Side-chain replacements in a minibinder against enoyl-CoA hydratase

The target was enoyl-CoA hydratase from a Rhodospirillaceae bacterium.

Target sequence: MFTLASLRKPTIAAVQGSAFGGGVGLIAACDIAVAAREAEFALTEVKLGVLPAAVGPYVVSAMGPRQATRYMLTGERFGADRAAEIGLITEVVDQGQVLPRALEFAEILKNNGPKAMAEVKNLVRYVVGHERDEALMAQTAGHIARVRASSEGREGLAAFLEKRTPNWVRK

Starting binder: DEKEEKFFEKLEKELRKFFKYEDRFGGGVTIPFIFFDEDDNEPKLAEFNTSDGEFKFFVVDKDGDLKLKRVKRKKKK

The two are predicted to dock like this:
């Protein structure tokens, strides 16, 4: 499993320029991706007679099988606005604003419960892999209850009710 | 620390394998990405350049500024 995608805590790609092949895979493996408006992308492996096997699952997850099939087969270039439209990129910004914007996301995330964020990532992955039925609803309800009962969940609620900063936020 | 070093070594190794054909399409590509330390919830930034295989690691200081912490180079043969 790609080490970056296996991180429990959030990851943010700061796509300041164009990215191809493995670079698209790196972007797709991150949880959030900010890209420059001028950036272009392509899945160019087919032009070399190979396929993007290592990154394929992340690319398919990010943009869905329909769009992934098109771009993996054609190797065609596509722009940042198109990348955002299909789900590869979270947000498009002007050149020079990519890293500042990515750091703004990092600041927001820094103040959130770190274990809760890891469980959000687990939740999203679990839901995508399962049918939407009563069993899934029971599982997600149980998951939420366990997180709420945890020491971090209890601290978060206590801090909210006491109108103080939770203990995981750096002073 | 030692745990952090092992993580970066593993990540760098995977990235080098991942990008070994990238330079055929116009030279090096640098993609910064931000992640959080397992131990202290502090944001860190890593940067990998495909043209020279250089892996740079930055920390974000208390004022939000990037401070270069480490540069990793390709292993000798």
């Amino acid at each position: 499993m790609f080490t970056l995608a296996s991180l429990r805590k959030p990851t943010i790609a700061a796509v300041q320029g164009s990215a191809f092949g493995g670079g698209v895979g790196l972007i797709a493996a991150c949880d959030i991706a900010v890209a420059a408006r001028e950036a272009e992308f392509a899945l160019t492996e087919v032009k070399l007679g190979v396929l993007p096997a290592a990154v394929g699952p992340y690319v398919v997850s990010a943009m869905g099988p329909r769009q992934a099939t098109r771009y993996m087969l054609t190797g065609e270039r596509f722009g940042a606005d198109r990348a955002a439209e299909i789900g590869l990129i979270t947000e498009v910004v002007d050149q020079g604003q990519v890293l500042p914007r990515a750091l703004e996301f990092a600041e927001i995330l820094k103040n959130n419960g770190p274990k809760a964020m890891a469980e959000v990532k687990n939740l999203v992955r679990y839901v995508v892999g399962h049918e939407r039925d009563e069993a899934l609803m029971a599982q997600t309800a149980g998951h939420i209850a366990r997180v709420r009962a945890s020491s971090e969940g209890r601290e978060g609620l206590a801090a909210f009710l006491e109108k103080r900063t939770p203990n995981w936020v750096r002073k | 620390d030692e745990k952090e070093e092992k993580f970066f070594e593993k990540l760098e190794k995977e990235l080098r394998k991942f990008f070994k054909y990238e330079d055929r399409f116009g030279g090096g590509v640098t993609i910064p990405f931000i992640f959080f330390d397992e131990d202290d919830n502090e944001p860190k930034l890593a940067e990998f350049n495909t043209s020279d295989g250089e892996f740079k690691f930055f920390v974000v200081d208390k004022d939000g500024d990037l401070k270069l912490k480490r540069v990793k180079r390709k292993k000798k043969k």

All structures and changes in binding were computed predictions, and none was checked by experiment.

The first mutant combined F18I and I34H. The binder's helical F18 had touched target G25, A54 and V55, while its strand residue I34 paired backbones with target I12 and nestled against A102, L103 and A106. This pair was worth a look, because it greatly impaired predicted binding. No reliable complex emerged, perhaps because polar histidine suited that hydrophobic patch poorly. The starting design remained the parent, our best so far.

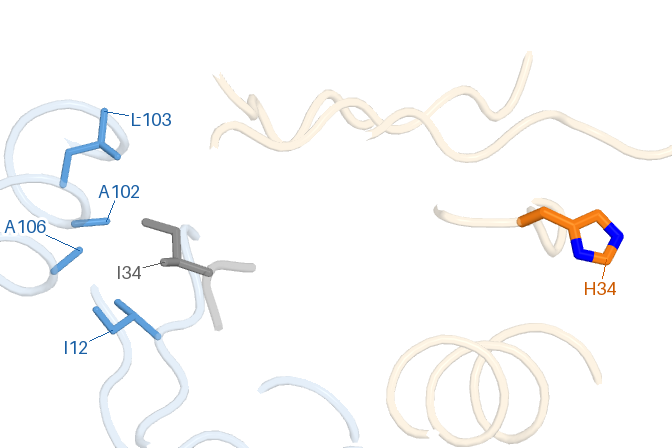
I34H overlaid on the parent's pose near target I12, A102, L103 and A106, with the old side chain gray, the new orange and target residues blue. Only one of the repeated predictions is pictured each time, with dashes for its possible hydrogen bonds; the description keeps to bonds found in a majority of the models.

Next came E22R, E42F and V60L. Binder E22 had hydrogen-bonded to target G22, binder E42 had salt-bridged target K110 and R170, and binder V60 had grazed target L103. After these replacements, predicted affinity fell below the parent's. Of the three, only F42 kept a contact, against target R170. Losing both acidic partners probably mattered.

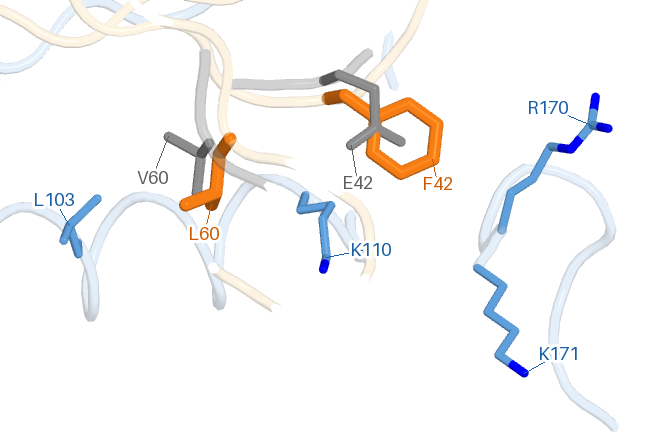
E42F and V60L with target L103, K110, R170 and K171.

F7D, L11Y and E14Q changed the binder's helix, where F7 had rested on target T3 and L7. Binder L11 had brushed target T3 and L4, and binder E14 had hydrogen-bonded to that threonine. The predicted verdict: strongly unfavorable. The binder could not be placed reliably, possibly because a charge had replaced a ring at a largely nonpolar contact.

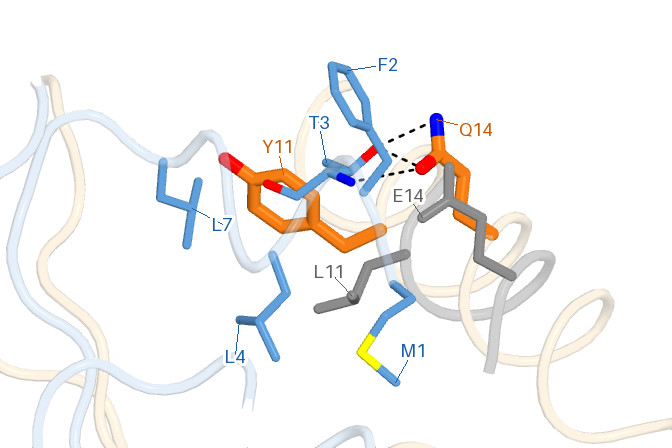
E14Q and L11Y with target M1 through L4, and L7.

Then came F25Y, F33M and G64S. The old residues had, respectively, touched target T44 and L48, leaned on L4 and L26, and skimmed L103. Modelled target engagement was comparable to that of the parent, which was retained. Binder Y25 kept target L48, and binder M33 met target A13, L26 and C30, suggesting that a flexible hydrophobic chain could stand in for the ring.

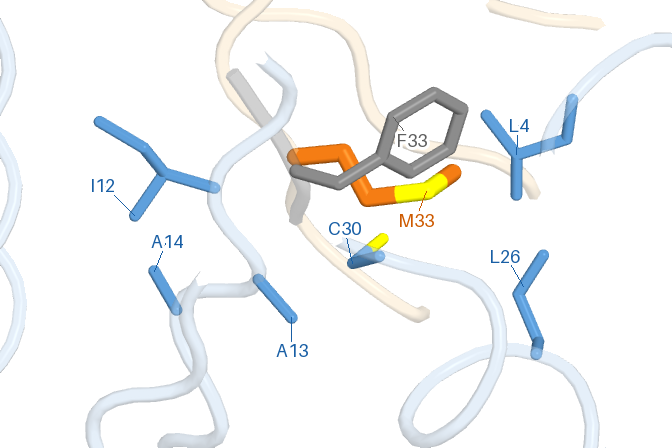
F33M among target L4, A13, L26 and C30.

Let's talk about L11A, E14P and V60R. Binder E14 had hydrogen-bonded to target T3, while the other two made only glancing contacts. The combination hurt predicted binding badly, leaving no dependable complex. Proline cannot make glutamate's hydrogen bonds and may also have distorted the helix.

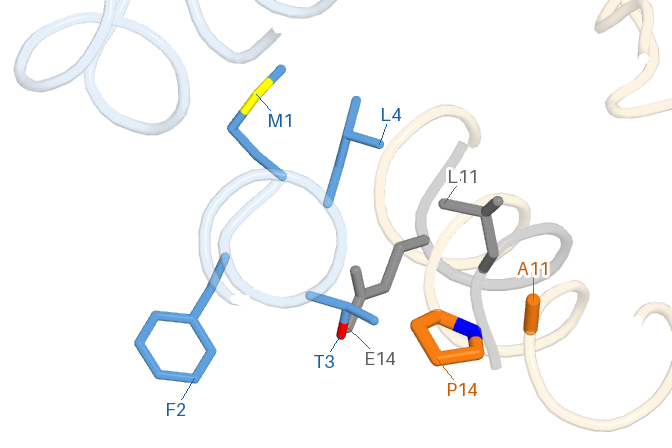
E14P and L11A with target M1, F2, T3 and L4.

G28P changed a binder loop residue with no lasting contact, and D37S a strand residue whose backbone bonded to target K9. These deserved a look, because they improved predicted binding, and the mutant became the parent. That bond persisted, and binder E14 gained one to target F2's backbone. Proline may have stiffened the loop, though neither replacement was tested alone.

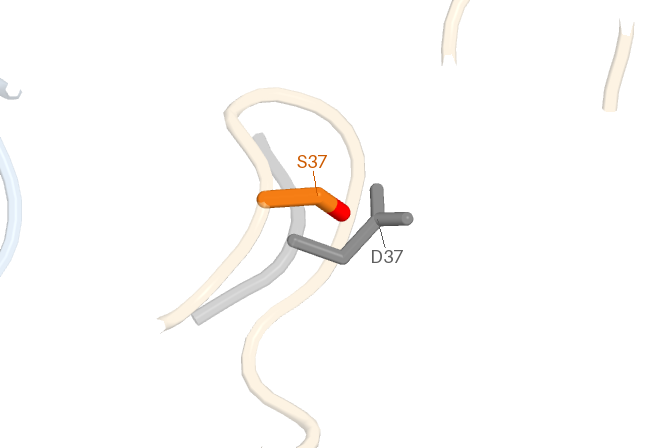
D37S, with no target residue close enough to be drawn.

E22M and P32L followed. Binder E22 now only skirted target F20 through G23, while binder P32 paired backbones with target A14. After the change, the model showed a loss in affinity. Binder M22 reached target E45 and binder L32 added target Q16, but the binder's I31 and I34 lost some packing. The bulkier leucine may have shifted the strand.

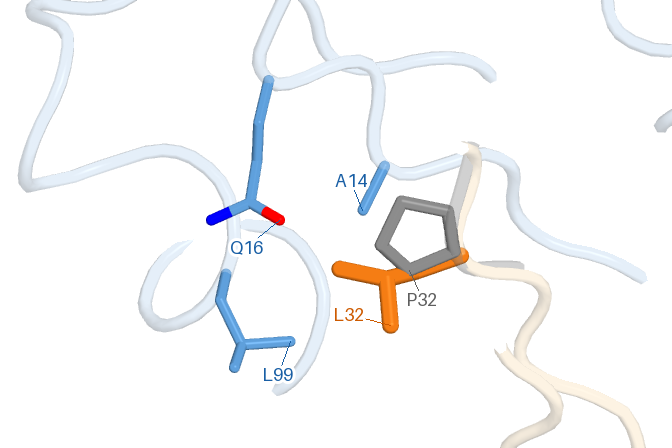
P32L with target A14, Q16 and L99.

F18L and F36M replaced two binder rings. The first had contacted target M1, A54 and V55, the second target K9, P10, A106, L109 and K110. The computed effect: unfavorable. Binder L18 exchanged target A54 for G22, and binder M36 lost target L109 while gaining a backbone bond to P10. Methionine perhaps filled that pocket less well.

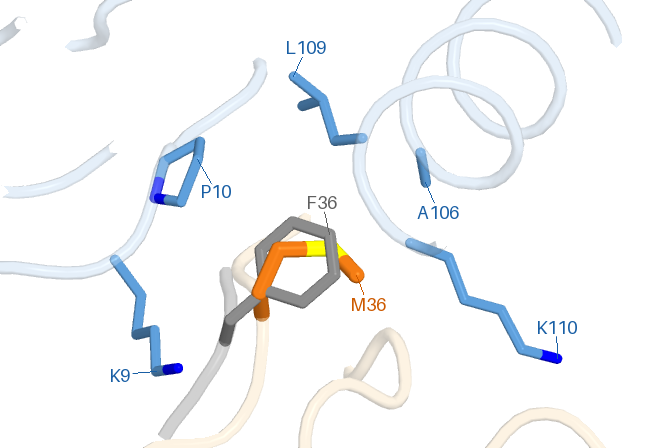
F36M with target K9, P10, A106, L109 and K110.

V29I and E38K lay in binder loops, the valine just reaching target S18 and the glutamate target R8 and K9. Predicted engagement was reduced relative to the parent. Yet binder I29 met target F20, and binder K38's backbone bonded to target K9. Those contacts don't explain the loss, though lysine beside two basic target residues may have been repelled.

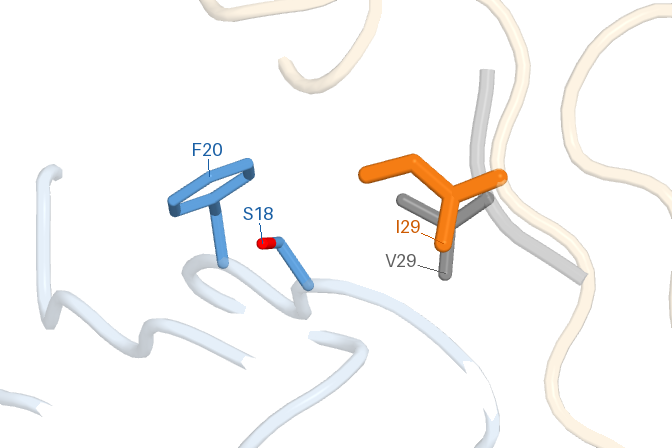
V29I with target S18 and F20.

Let's turn to V29A and F36I. Binder V29 had grazed target S18, and binder F36 had occupied the pocket around target P10 and L109. Together the replacements severely hurt predicted binding. No trustworthy structure resulted, but shorter, branched isoleucine plausibly failed to span the pocket.

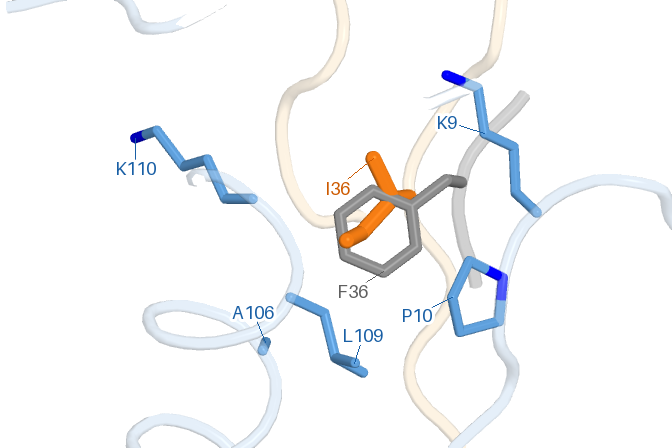
F36I with target K9, P10, A106, L109 and K110.

Another mutant carried F7N, L11F and I31L. The old residues had, in turn, covered target T3 and L7, brushed L4, and touched G23 and L26. It merited a look, because it impaired predicted binding. Binder F11 reached target L7 and binder L31 met target V15, L26 and I27, but the binder's N7 held nothing and its E14 lost hydrogen bonds. That end of the helix probably loosened.

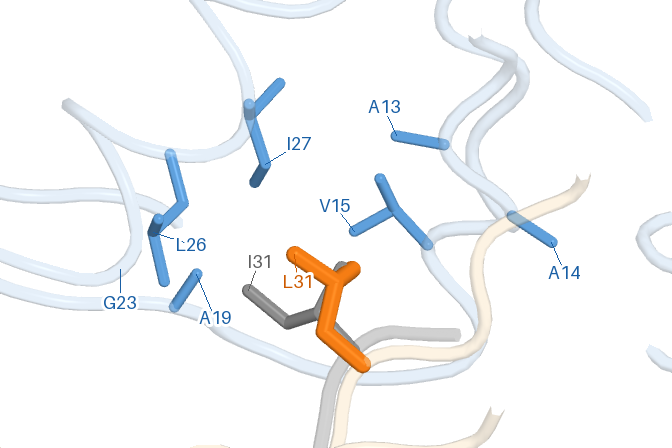
I31L with target V15, G23, L26 and I27.

E22L and F36M altered the binder glutamate bordering target F20 through G23 and the ring lying against target P10 and L109. Afterward, expected affinity was far below the parent's, with no credible complex. Every mutant lacking F36 had fared poorly, suggesting the ring mattered, although each carried another replacement.

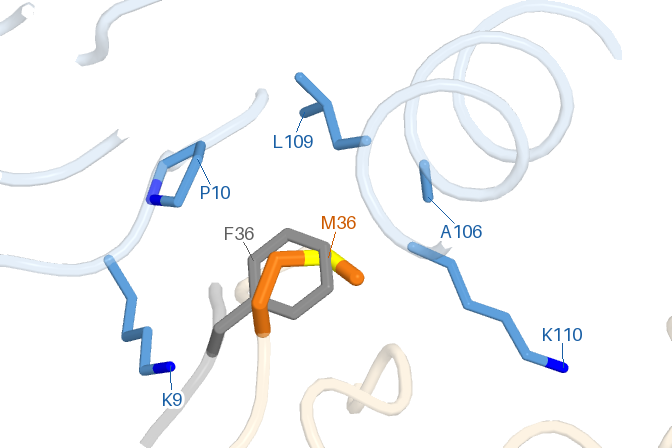
F36M beside target K9, P10, A106, L109 and K110.

F18I returned, now with T30D. Binder F18 had touched target M1, A54 and V55, and binder T30, on the strand, had no stable partner. The prediction: favorable, and both were carried forward. Binder I18 sat against target M1 and G22, binder E22 gained target G21, and the aspartate made no lasting contact. A smaller side chain may have let the helix settle, which would point to I34H as the first mutant's problem.

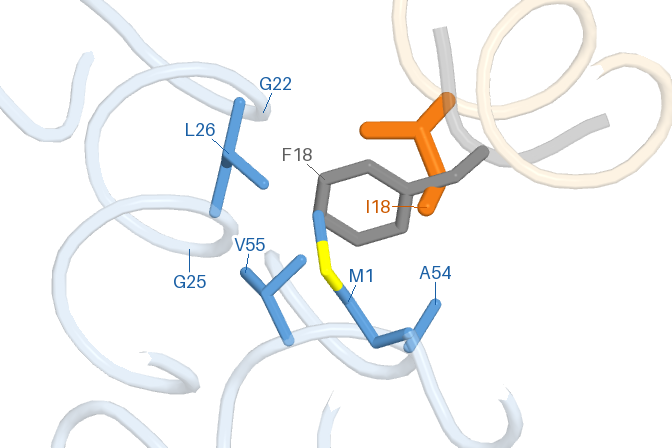
F18I with target M1, G22, A54 and V55.

Next were G26M, I34Y and E38W. Binder I34 had nestled among target I12, A102, L103 and A106, while the two loop residues lightly touched target F20, and R8 and K9, respectively. Computed engagement was greatly reduced, and the binder's placement became uncertain. All three replacements added bulk, and tyrosine, like histidine earlier, may have fitted an aliphatic site badly.

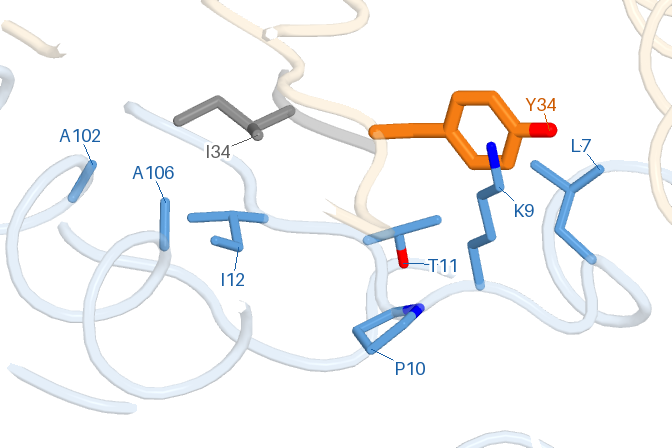
I34Y with target P10, I12, A102 and A106.

Let's consider G27E, V29I and P32S. Binder G27 had no regular partner, binder V29 skimmed target S18, F20 and G23, and binder P32 paired with target A14. The trio helped predicted binding and gave a new parent. Binder E27 hydrogen-bonded to target S18 and salt-bridged R77, while the serine kept the backbone pairing and the isoleucine made little contact. The new charge pair was a plausible cause, though never isolated.

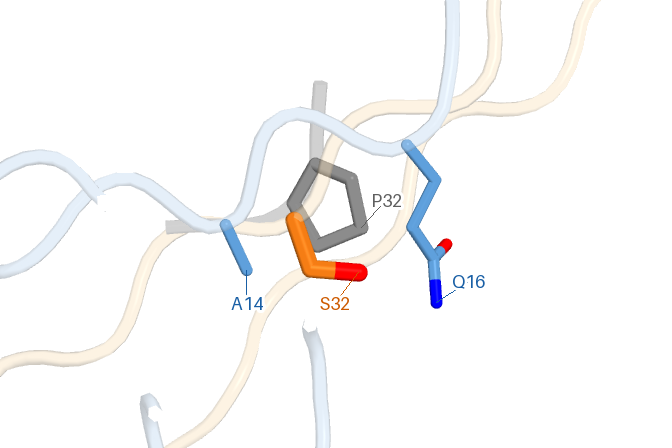
P32S with target A14 and Q16.

F25K and I31A replaced a binder helix residue lying on target F20 and T44 and a strand residue touching target V15 and I27. They were worth examining, because they impaired predicted binding. Binder K25 sat near the like-charged target R77, the alanine lost contact, and binder E27 lost its bond to target S18. Repulsion and lost packing probably both contributed.

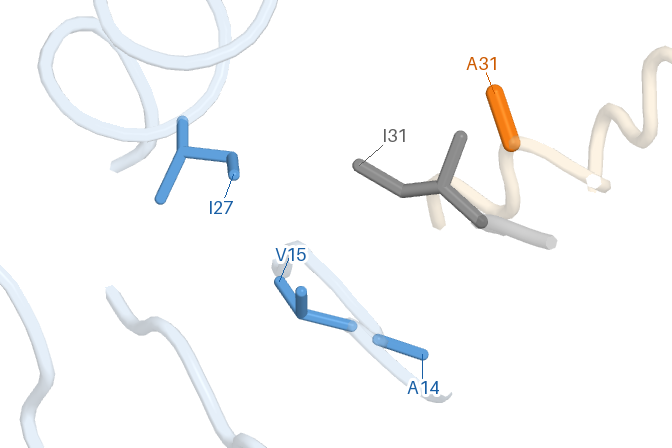
I31A with target A14, V15 and I27.

The best design overall carried F18I, G27E, G28P, V29I, T30D, P32S and D37S, and was predicted to bind far better than the start.

Final binder: DEKEEKFFEKLEKELRKIFKYEDRFGEPIDISFIFFSEDDNEPKLAEFNTSDGEFKFFVVDKDGDLKLKRVKRKKKK

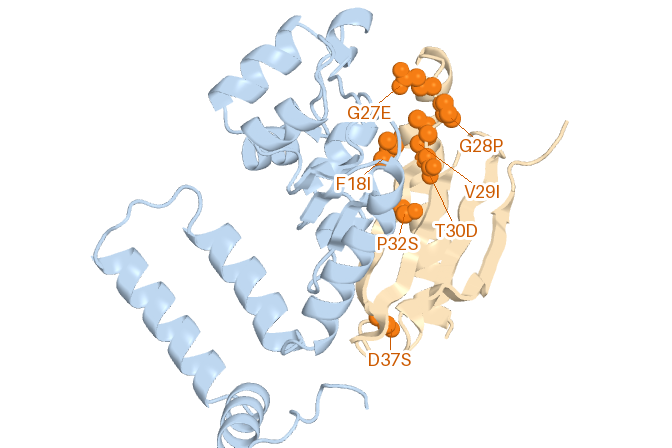
The final complex, with the target pale blue, the binder pale orange and side chains differing from the start as orange spheres.

So what did this target want? The predictions favored a binder strand pairing its backbone with target I12, A14, Q16 and G17 and carrying hydrophobic side chains: isoleucine at 31 and 34, phenylalanine or possibly methionine at 33, and phenylalanine at 36. Serine sufficed at binder positions 32 and 37, where the backbone did the bonding. On the binder's helix they favored hydrophobic F7, I18, F19 and F25, plus E14 to hydrogen-bond with target T3. In the following loop they favored P28 and an acidic residue at 27 facing target R77.

Because replacements always came in groups, the cautions are inferences. The predictions disfavored mutants with polar residues at binder position 7, proline within the helix, rings at 34, no ring at 36, glutamate removed from 22 or 42, or lysine near the target's R8, K9 or R77.